# Designing a nanobody against acyl carrier protein

The target, a bacterial acyl carrier protein: MITESNRRVVKYMDEIFNKVKKIVADQLSVNEADVQIDSTFIDDLGADSLDIVELIMAFEEEFEIEIPDDAAEKIKTVKDAVDYIEKQK

The starting nanobody, numbered sequentially rather than by an antibody scheme: QVQLQESGGGLVQAGGSLRLSCAASGTTRRFLAMGWYRQAPGKEREFVATITRLGDTNYADSVKGRFTISRDNAKNTVYLQMNSLKPEDTAVYYCAVIIKIGPRRGDYETYWGQGTQVTVSS

Structure prediction before any mutation:
């Protein structure tokens, strides 16, 4: 059962995921439908090492956050990005 | 304005080692990668090594296993440790920084240092 507190968290995570999905699809020239929460940037979505840096910079700009290099190194999947962004808000 | 200052070049005997340093100053917020290129007399400038903001490294085949690129984020400084040097490594070594200049994929600009001479004698 979704309580009011859980409902707000689910809605907020969906908003983050939708923005991340659009950024990833645009930057990597893939269909949004192919960007799933468990997608890896390199193996599943075809990113190279410079693409990862560009994605991190795009996330920082969109969400108005700072992603330190040591945190960015741990972001391998769409879920990793969504989880990090959620923790910063 | 990005400004690059190389150091550490010099004369060394074959088999020796040198460590190059390059300090970047100015606006570095949009850094994608830093690296080293070299140019021998009468030849085109060629790629040696790069390291991305996230630490991923790439090397030319001719230096792989002998050279190591590394980075100190606190100082915006990149290093090139050159071991087992050969006379064919003799060149001017240029520091490079790759900076994102626009919103689109591939909107990059490369900024170059003035170069530092490395000479490897037989």
């Amino acid at each position: 059962m979704i309580t009011e507190s859980n409902r707000r968290v689910v809605k907020y995570m969906d908003e983050i995921f939708n923005k991340v999905k659009k950024i990833v699809a645009d930057q990597l020239s893939v269909n949004e439908a192919d960007v799933q929460i468990d997608s890896t940037f390199i193996d599943d979505l075809g990113a190279d090492s410079l693409d990862i840096v560009e994605l991190i910079m795009a996330f920082e700009e969109e969400f108005e956050i700072e992603i330190p290099d040591d945190a960015a190194e741990k972001i391998k999947t769409v879920k990793d990005a969504v989880d990090y962004i959620e923790k910063q808000k | 304005q990005v400004q690059l200052q190389e150091s550490g070049g010099g004369l060394v005997q074959a088999g020796g080692s040198l460590r190059l340093s390059c300090a970047a100053s100015g606006t570095t917020r949009r850094f994608l990668a830093m690296g080293w290129y070299r140019q021998a007399p009468g030849k085109e400038r060629e790629f040696v090594a790069t390291i991305t903001r996230l630490g991923d490294t790439n090397y030319a085949d001719s230096v792989k296993g002998r050279f190591t690129i590394s980075r100190d984020n606190a100082k915006n400084t990149v290093y090139l440790q050159m071991n087992s040097l050969k006379p064919e490594d003799t060149a001017v070594y240029y520091c490079a920084v790759i900076i994102k200049i626009g919103p689109r994929r591939g909107d990059y600009e490369t900024y170059w240092g003035q170069g530092t001479q490395v000479t490897v004698s037989s």

All structures and binding effects here are computed predictions, and none is an experimental finding.

## Loop contacts with target D51, V53 and M57

Q: Binder F31 grazes target V53 and M57, and binder R105 forms a salt bridge with target D51. After F31→G and R105→N, does the nanobody bind more or less avidly?

A: Less avidly, the prediction suggests, with no dependable pose. Losing a charge pair or loosening CDR1 with glycine could be responsible.

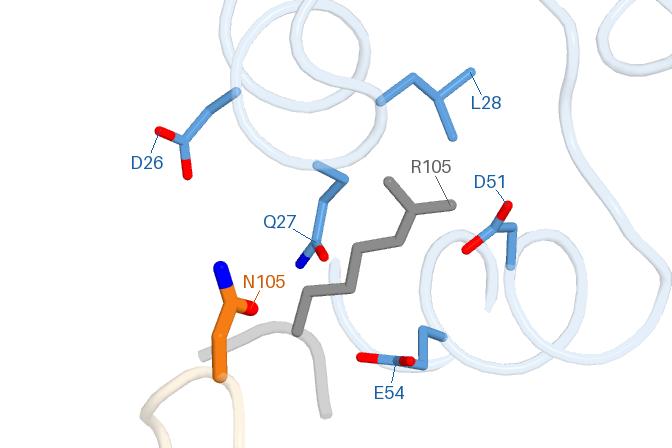
R105→N, laid onto the earlier pose near target D26, Q27, D51 and E54, with the old side chain gray, the new one orange and target residues blue. Each close-up shows one of several predicted models, with close polar atoms joined by dashes; the text counts only contacts that most of the models share.

Q: Binder R53, in CDR2, rests on target V53, pairs with E60 and D69, and hydrogen-bonds to the I67 backbone. What does R53→D do, together with R105→K at the target D51 contact?

A: Predicted binding weakens, and the placement is uncertain. Aspartate would face two acidic residues, so repulsion is a likely cause.

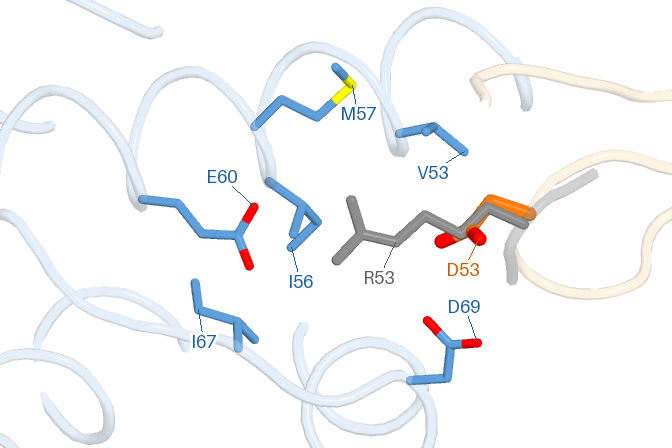
R53→D near target V53, E60, I67 and D69.

Q: Binder T52 brushes target S49, L50 and V53. Suppose we introduce T52→K, with R53→K at the target E60 and D69 bridges. What happens?

A: Modelled binding weakens, again without a reliable pose. Lysine keeps the charge but may not reach several partners as arginine's forked tip does. K52 could also suit its partly nonpolar surroundings poorly.

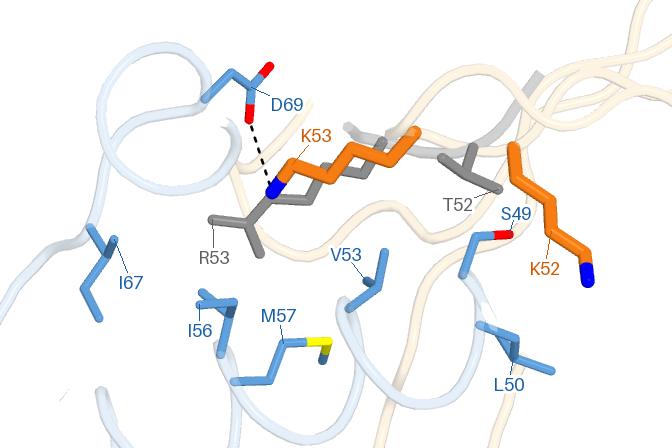
R53→K and T52→K near target S49, L50, V53, I67 and D69.

Q: Binder L32 lies against target V53, E54 and M57, while binder Y108 skims L50 and E54. What is the expected effect of L32→I and Y108→E?

A: Essentially none is expected, and we keep the parent sequence. I32 holds target V53 and E54 but loses M57, and E108 brings a like charge near E54. The contacts do not explain why this is tolerated.

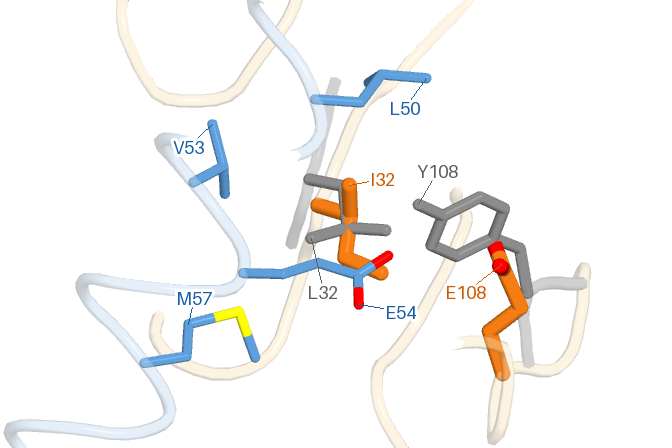
L32→I and Y108→E near target L50, V53, E54 and M57.

Q: Binder F31 lightly and L32 more closely contact target V53 and M57. Should we prioritize F31→R with L32→K?

A: No, predicted binding falls and no convincing pose emerges. Even on an acidic target, charges probably fit badly against valine and methionine.

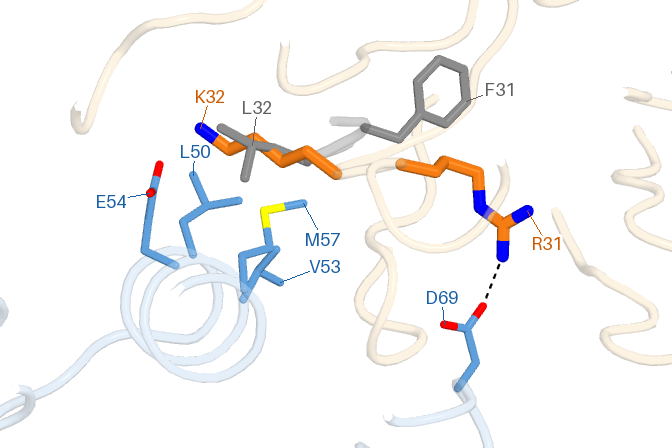
L32→K and F31→R near target V53, E54 and M57.

## CDR3 and the loops beside it

Q: In the binder's CDR3, P103 just reaches target Q27, and R104 just reaches E54. After P103→V and R104→Y, is binding more or less avid?

A: More avid, by prediction, and this variant becomes the parent sequence. V103 nestles against target I23, E61 and E62, and its backbone hydrogen-bonds to Q27. Y104 rests on target D26. Binder R29 also gains a salt bridge to target E61, L54 meets D69, and the R105 backbone bonds to D26. Replacing proline frees a backbone NH and may let the loop settle closer.

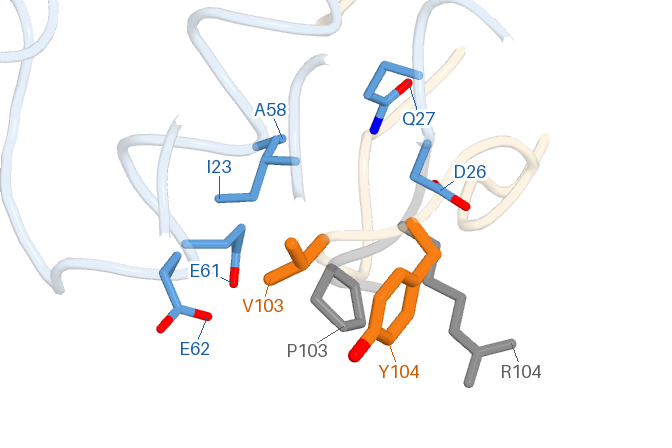
P103→V and R104→Y near target I23, D26, Q27, E61 and E62, with the old binder laid onto the new pose.

Q: Binder R30 now bridges to target E60 and D69 and bonds to the I67 backbone, while binder T52 grazes L50 and V53. What do R30→K and T52→L do?

A: They strengthen predicted binding, and both carry forward. L52 packs against target S49, L50 and V53, and binder R53 gains M57. K30 only brushes target M57, E66, I67 and D69. Binder L32 loses target V53, and V103 loses its Q27 bond. Leucine's better nonpolar coverage plausibly outweighs these losses.

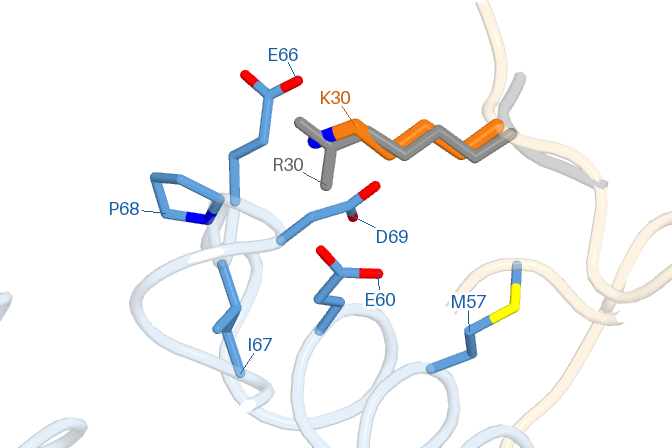
R30→K near target M57, E60, E66, I67 and D69.

Q: Binder I98 has no steady target contact. Binder R105 lies on target Q27 and hydrogen-bonds with D26, Q27 and S29. Suppose we make I98→T and R105→K?

A: Predicted binding improves, so both join the parent sequence. T98 makes no lasting contact either, and K105 keeps only the backbone bond to target D26 and the packing on Q27. These contacts do not explain the gain, but it suggests R105→K was not the main trouble when paired with R53→D.

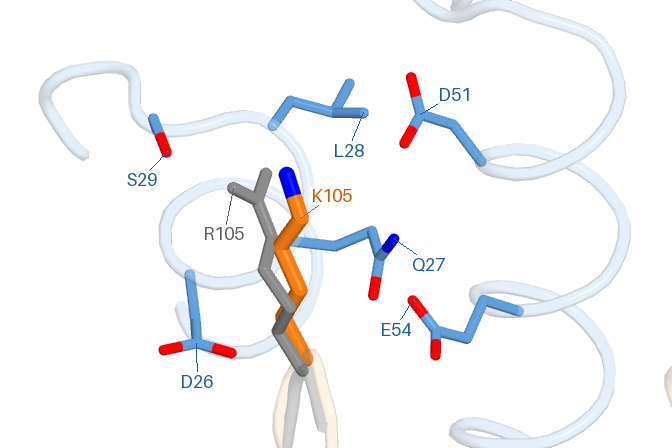
R105→K near target D26, Q27 and S29.

Q: Binder L52 covers target S49, L50 and V53, and binder Y108 skims E54. What should we expect from L52→D with Y108→A?

A: Much weaker binding is expected, with no trustworthy pose. Burying a carboxylate against leucine and valine is the likelier problem, although A108 may contribute.

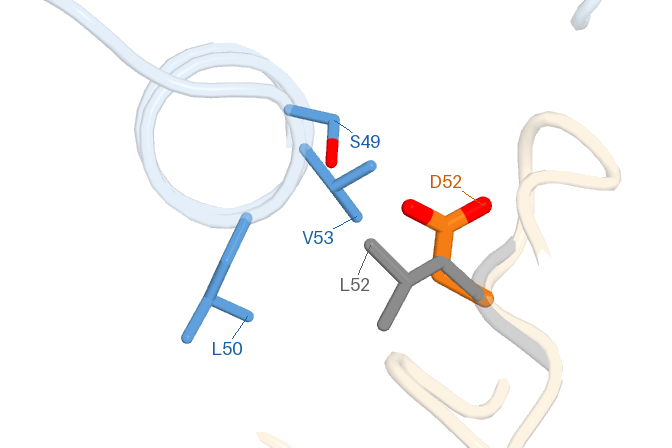
L52→D, laid onto the earlier pose near target S49, L50 and V53.

Q: Binder G102 and G106 lightly touch target E61 and E54, respectively. Should we prioritize G102→Q with G106→S?

A: No, predicted binding drops sharply. Neither new residue holds a contact. Binder L32 loses target E54, L52 loses V53, and K100 loses M57, although R71 gains D69, V103 gains A58, and Y104 gains I23. Glycine may permit loop turns that other residues resist.

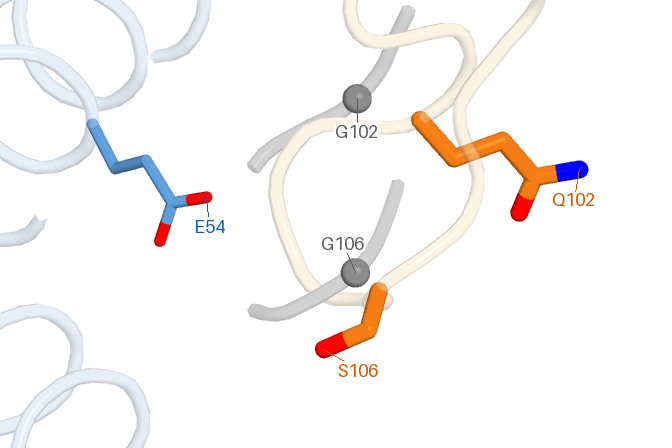
G102→Q and G106→S near target E54.

Q: Binder Y104 rests on target D26, and Y108 still grazes E54. After Y104→R and Y108→V, is binding more or less avid?

A: More avid, the model suggests, and both edits are kept. R104 retains the packing and adds a salt bridge to target D26. V108 only grazes target E54, to which the binder's G106 backbone now bonds. The charge pair probably helps. Since arginine was the original residue, V103 may have driven the earlier CDR3 gain.

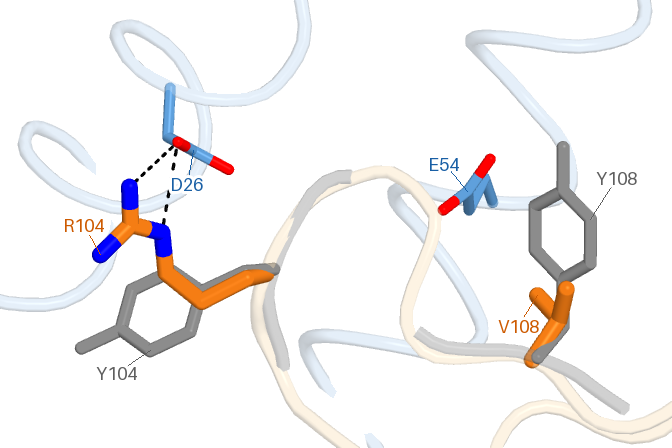
Y104→R and Y108→V near target D26 and E54.

## CDR2 packing and its partners in CDR3

Q: Binder L54 sits against target V53, D69 and A72. Binder K105 rests on target Q27, its backbone bonded to D26. What do L54→I and K105→L do?

A: They greatly weaken predicted binding, leaving the pose in doubt. Isoleucine branches nearer the backbone and may fit poorly, while L105 removes a positive charge near acidic residues. Either could matter.

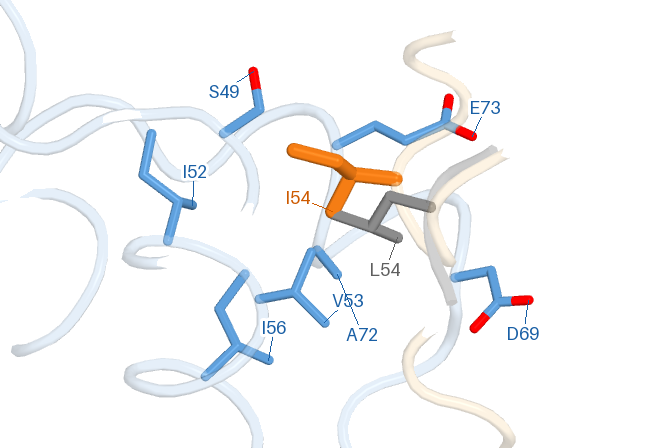
L54→I near target I52, V53, D69 and A72.

Q: Binder L52 covers target S49, L50 and V53, and the G106 backbone bonds to target E54. Suppose we introduce L52→M and G106→N?

A: Modelled binding weakens. N106 keeps the backbone bond, but M52 holds only target S49 and L50. Unbranched methionine may fill this patch less well, and asparagine may strain CDR3.

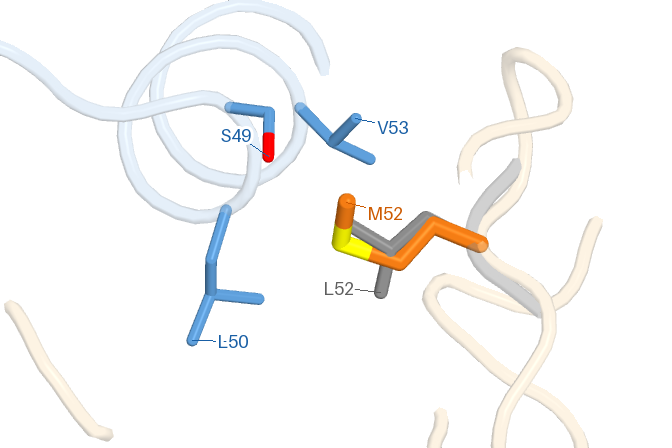
L52→M near target S49, L50 and V53.

Q: Binder K100 lies along target E54, M57 and A58, forming a salt bridge with E54. What is the expected effect of K100→F, with L54→F at the target V53, D69 and A72 patch?

A: A large loss of binding is expected. F54 keeps its partners and adds target I56. F100 keeps target M57 and A58 but loses E54, as does binder G106. New bridges from binder K105 to target D51 and E54, and a V103 backbone bond to Q27, apparently cannot compensate. The lost K100 bridge or the bulkier rings may be responsible.

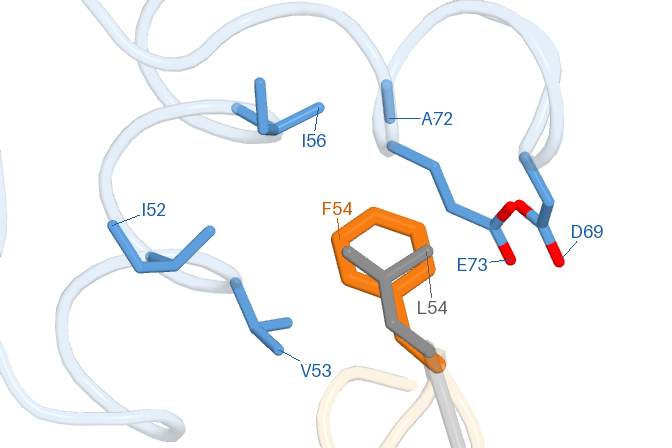
L54→F near target V53, I56, D69 and A72.

## Around the CDR1 edge and target S49

Q: Binder K30 now pairs with target E66, and binder R53 with E60 and D69. Both bond to the target's I67 backbone, and R53 also rests on V53 and M57. Should we prioritize K30→L with R53→Y?

A: No, predicted binding falls steeply and no credible pose remains. Removing both positive charges probably leaves this acidic cluster without partners.

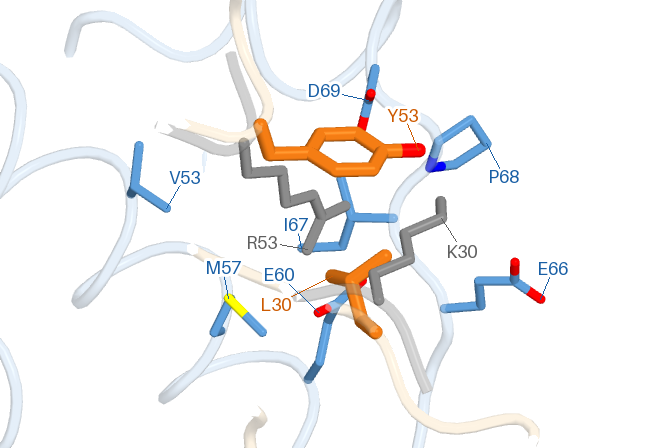
R53→Y and K30→L, laid onto the earlier pose near target E60, E66, I67 and D69.

Q: Binder K30 holds target E66 and the I67 backbone, while binder F31 brushes M57. After K30→R and F31→I, is binding more or less avid?

A: Less avid, by prediction. I31 still brushes target M57, but R30 turns to E60 and E61, lying on M57 and bonding to its backbone. Binder R29 trades its target E61 bridge for packing on E66, and K100 loses packing on E54 and A58. Arginine may be displacing its neighbour from a useful contact.

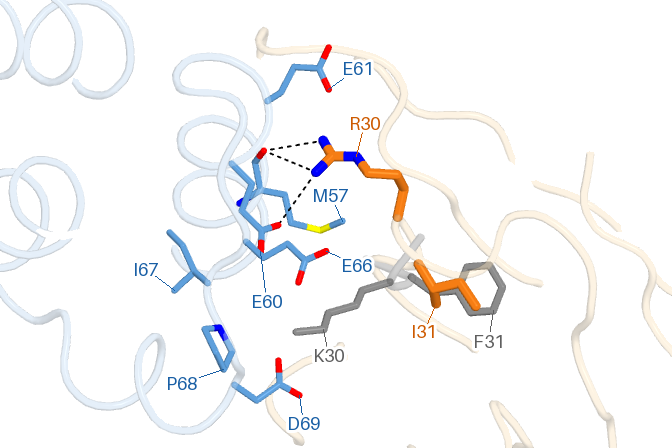
K30→R and F31→I near target M57, E60, E61, E66 and I67.

Q: Binder F31 and G102 lightly touch target M57 and E61, respectively. What do F31→Y and G102→Q do?

A: They weaken predicted binding greatly. Y31 still grazes target M57, and Q102 finds no steady partner. Binder K30 gains a bridge to target E60, but R104 loses D26. Both variants containing Q102 fare very poorly, suggesting that CDR3 needs this glycine.

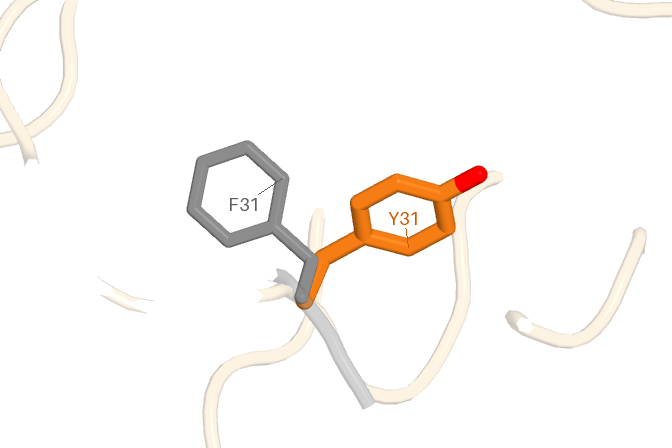
F31→Y, with no target residue close enough to be drawn.

Q: Binder L52 covers target S49, L50 and V53, and binder D56 both rests on and hydrogen-bonds to S49. Suppose we introduce L52→R and D56→E?

A: Modelled binding weakens, so the parent sequence stays. R52 bonds to target S49 and packs against L50 but loses V53, while E56 keeps only its hydrogen bond. The added polar contact probably cannot replace the lost packing.

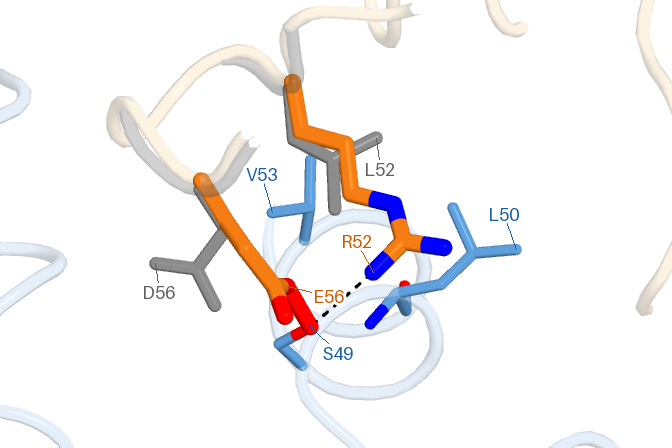
L52→R and D56→E near target S49, L50 and V53.

## What this target wants from a binder

The best design carries R30→K, T52→L, I98→T, P103→V, R105→K and Y108→V. It has a confidently modelled interface and far better predicted binding than the start: QVQLQESGGGLVQAGGSLRLSCAASGTTRKFLAMGWYRQAPGKEREFVATILRLGDTNYADSVKGRFTISRDNAKNTVYLQMNSLKPEDTAVYYCAVTIKIGVRKGDVETYWGQGTQVTVSS

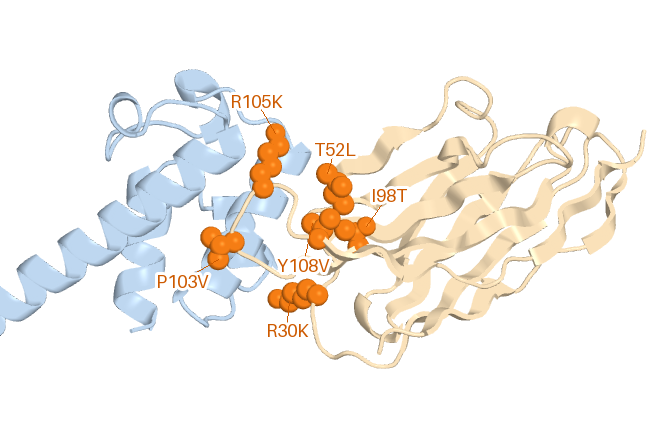
The whole final complex, with the target pale blue, the binder pale orange and side chains that differ from the start as orange spheres.

Because the edits come in pairs, preferences at single positions are inferences. The predictions favor positive side chains aimed at particular acidic residues. Binder R53 pairs with target E60 and D69, K30 with E66, R29 with E61, K100 with E54, and R104 with D26.

Between these charges, they favor medium-sized aliphatic side chains. Binder L52 covers target L50 and V53, L54 meets V53 and A72, L32 meets M57, and V103 reaches I23. Binder D56 adds a hydrogen bond to target S49, and the K105 and G106 backbones hold D26 and E54.

The predictions argue against charges at binder positions 32 and 52, replacing R53, aromatic rings together at 54 and 100, and giving up the glycines at 102 and 106.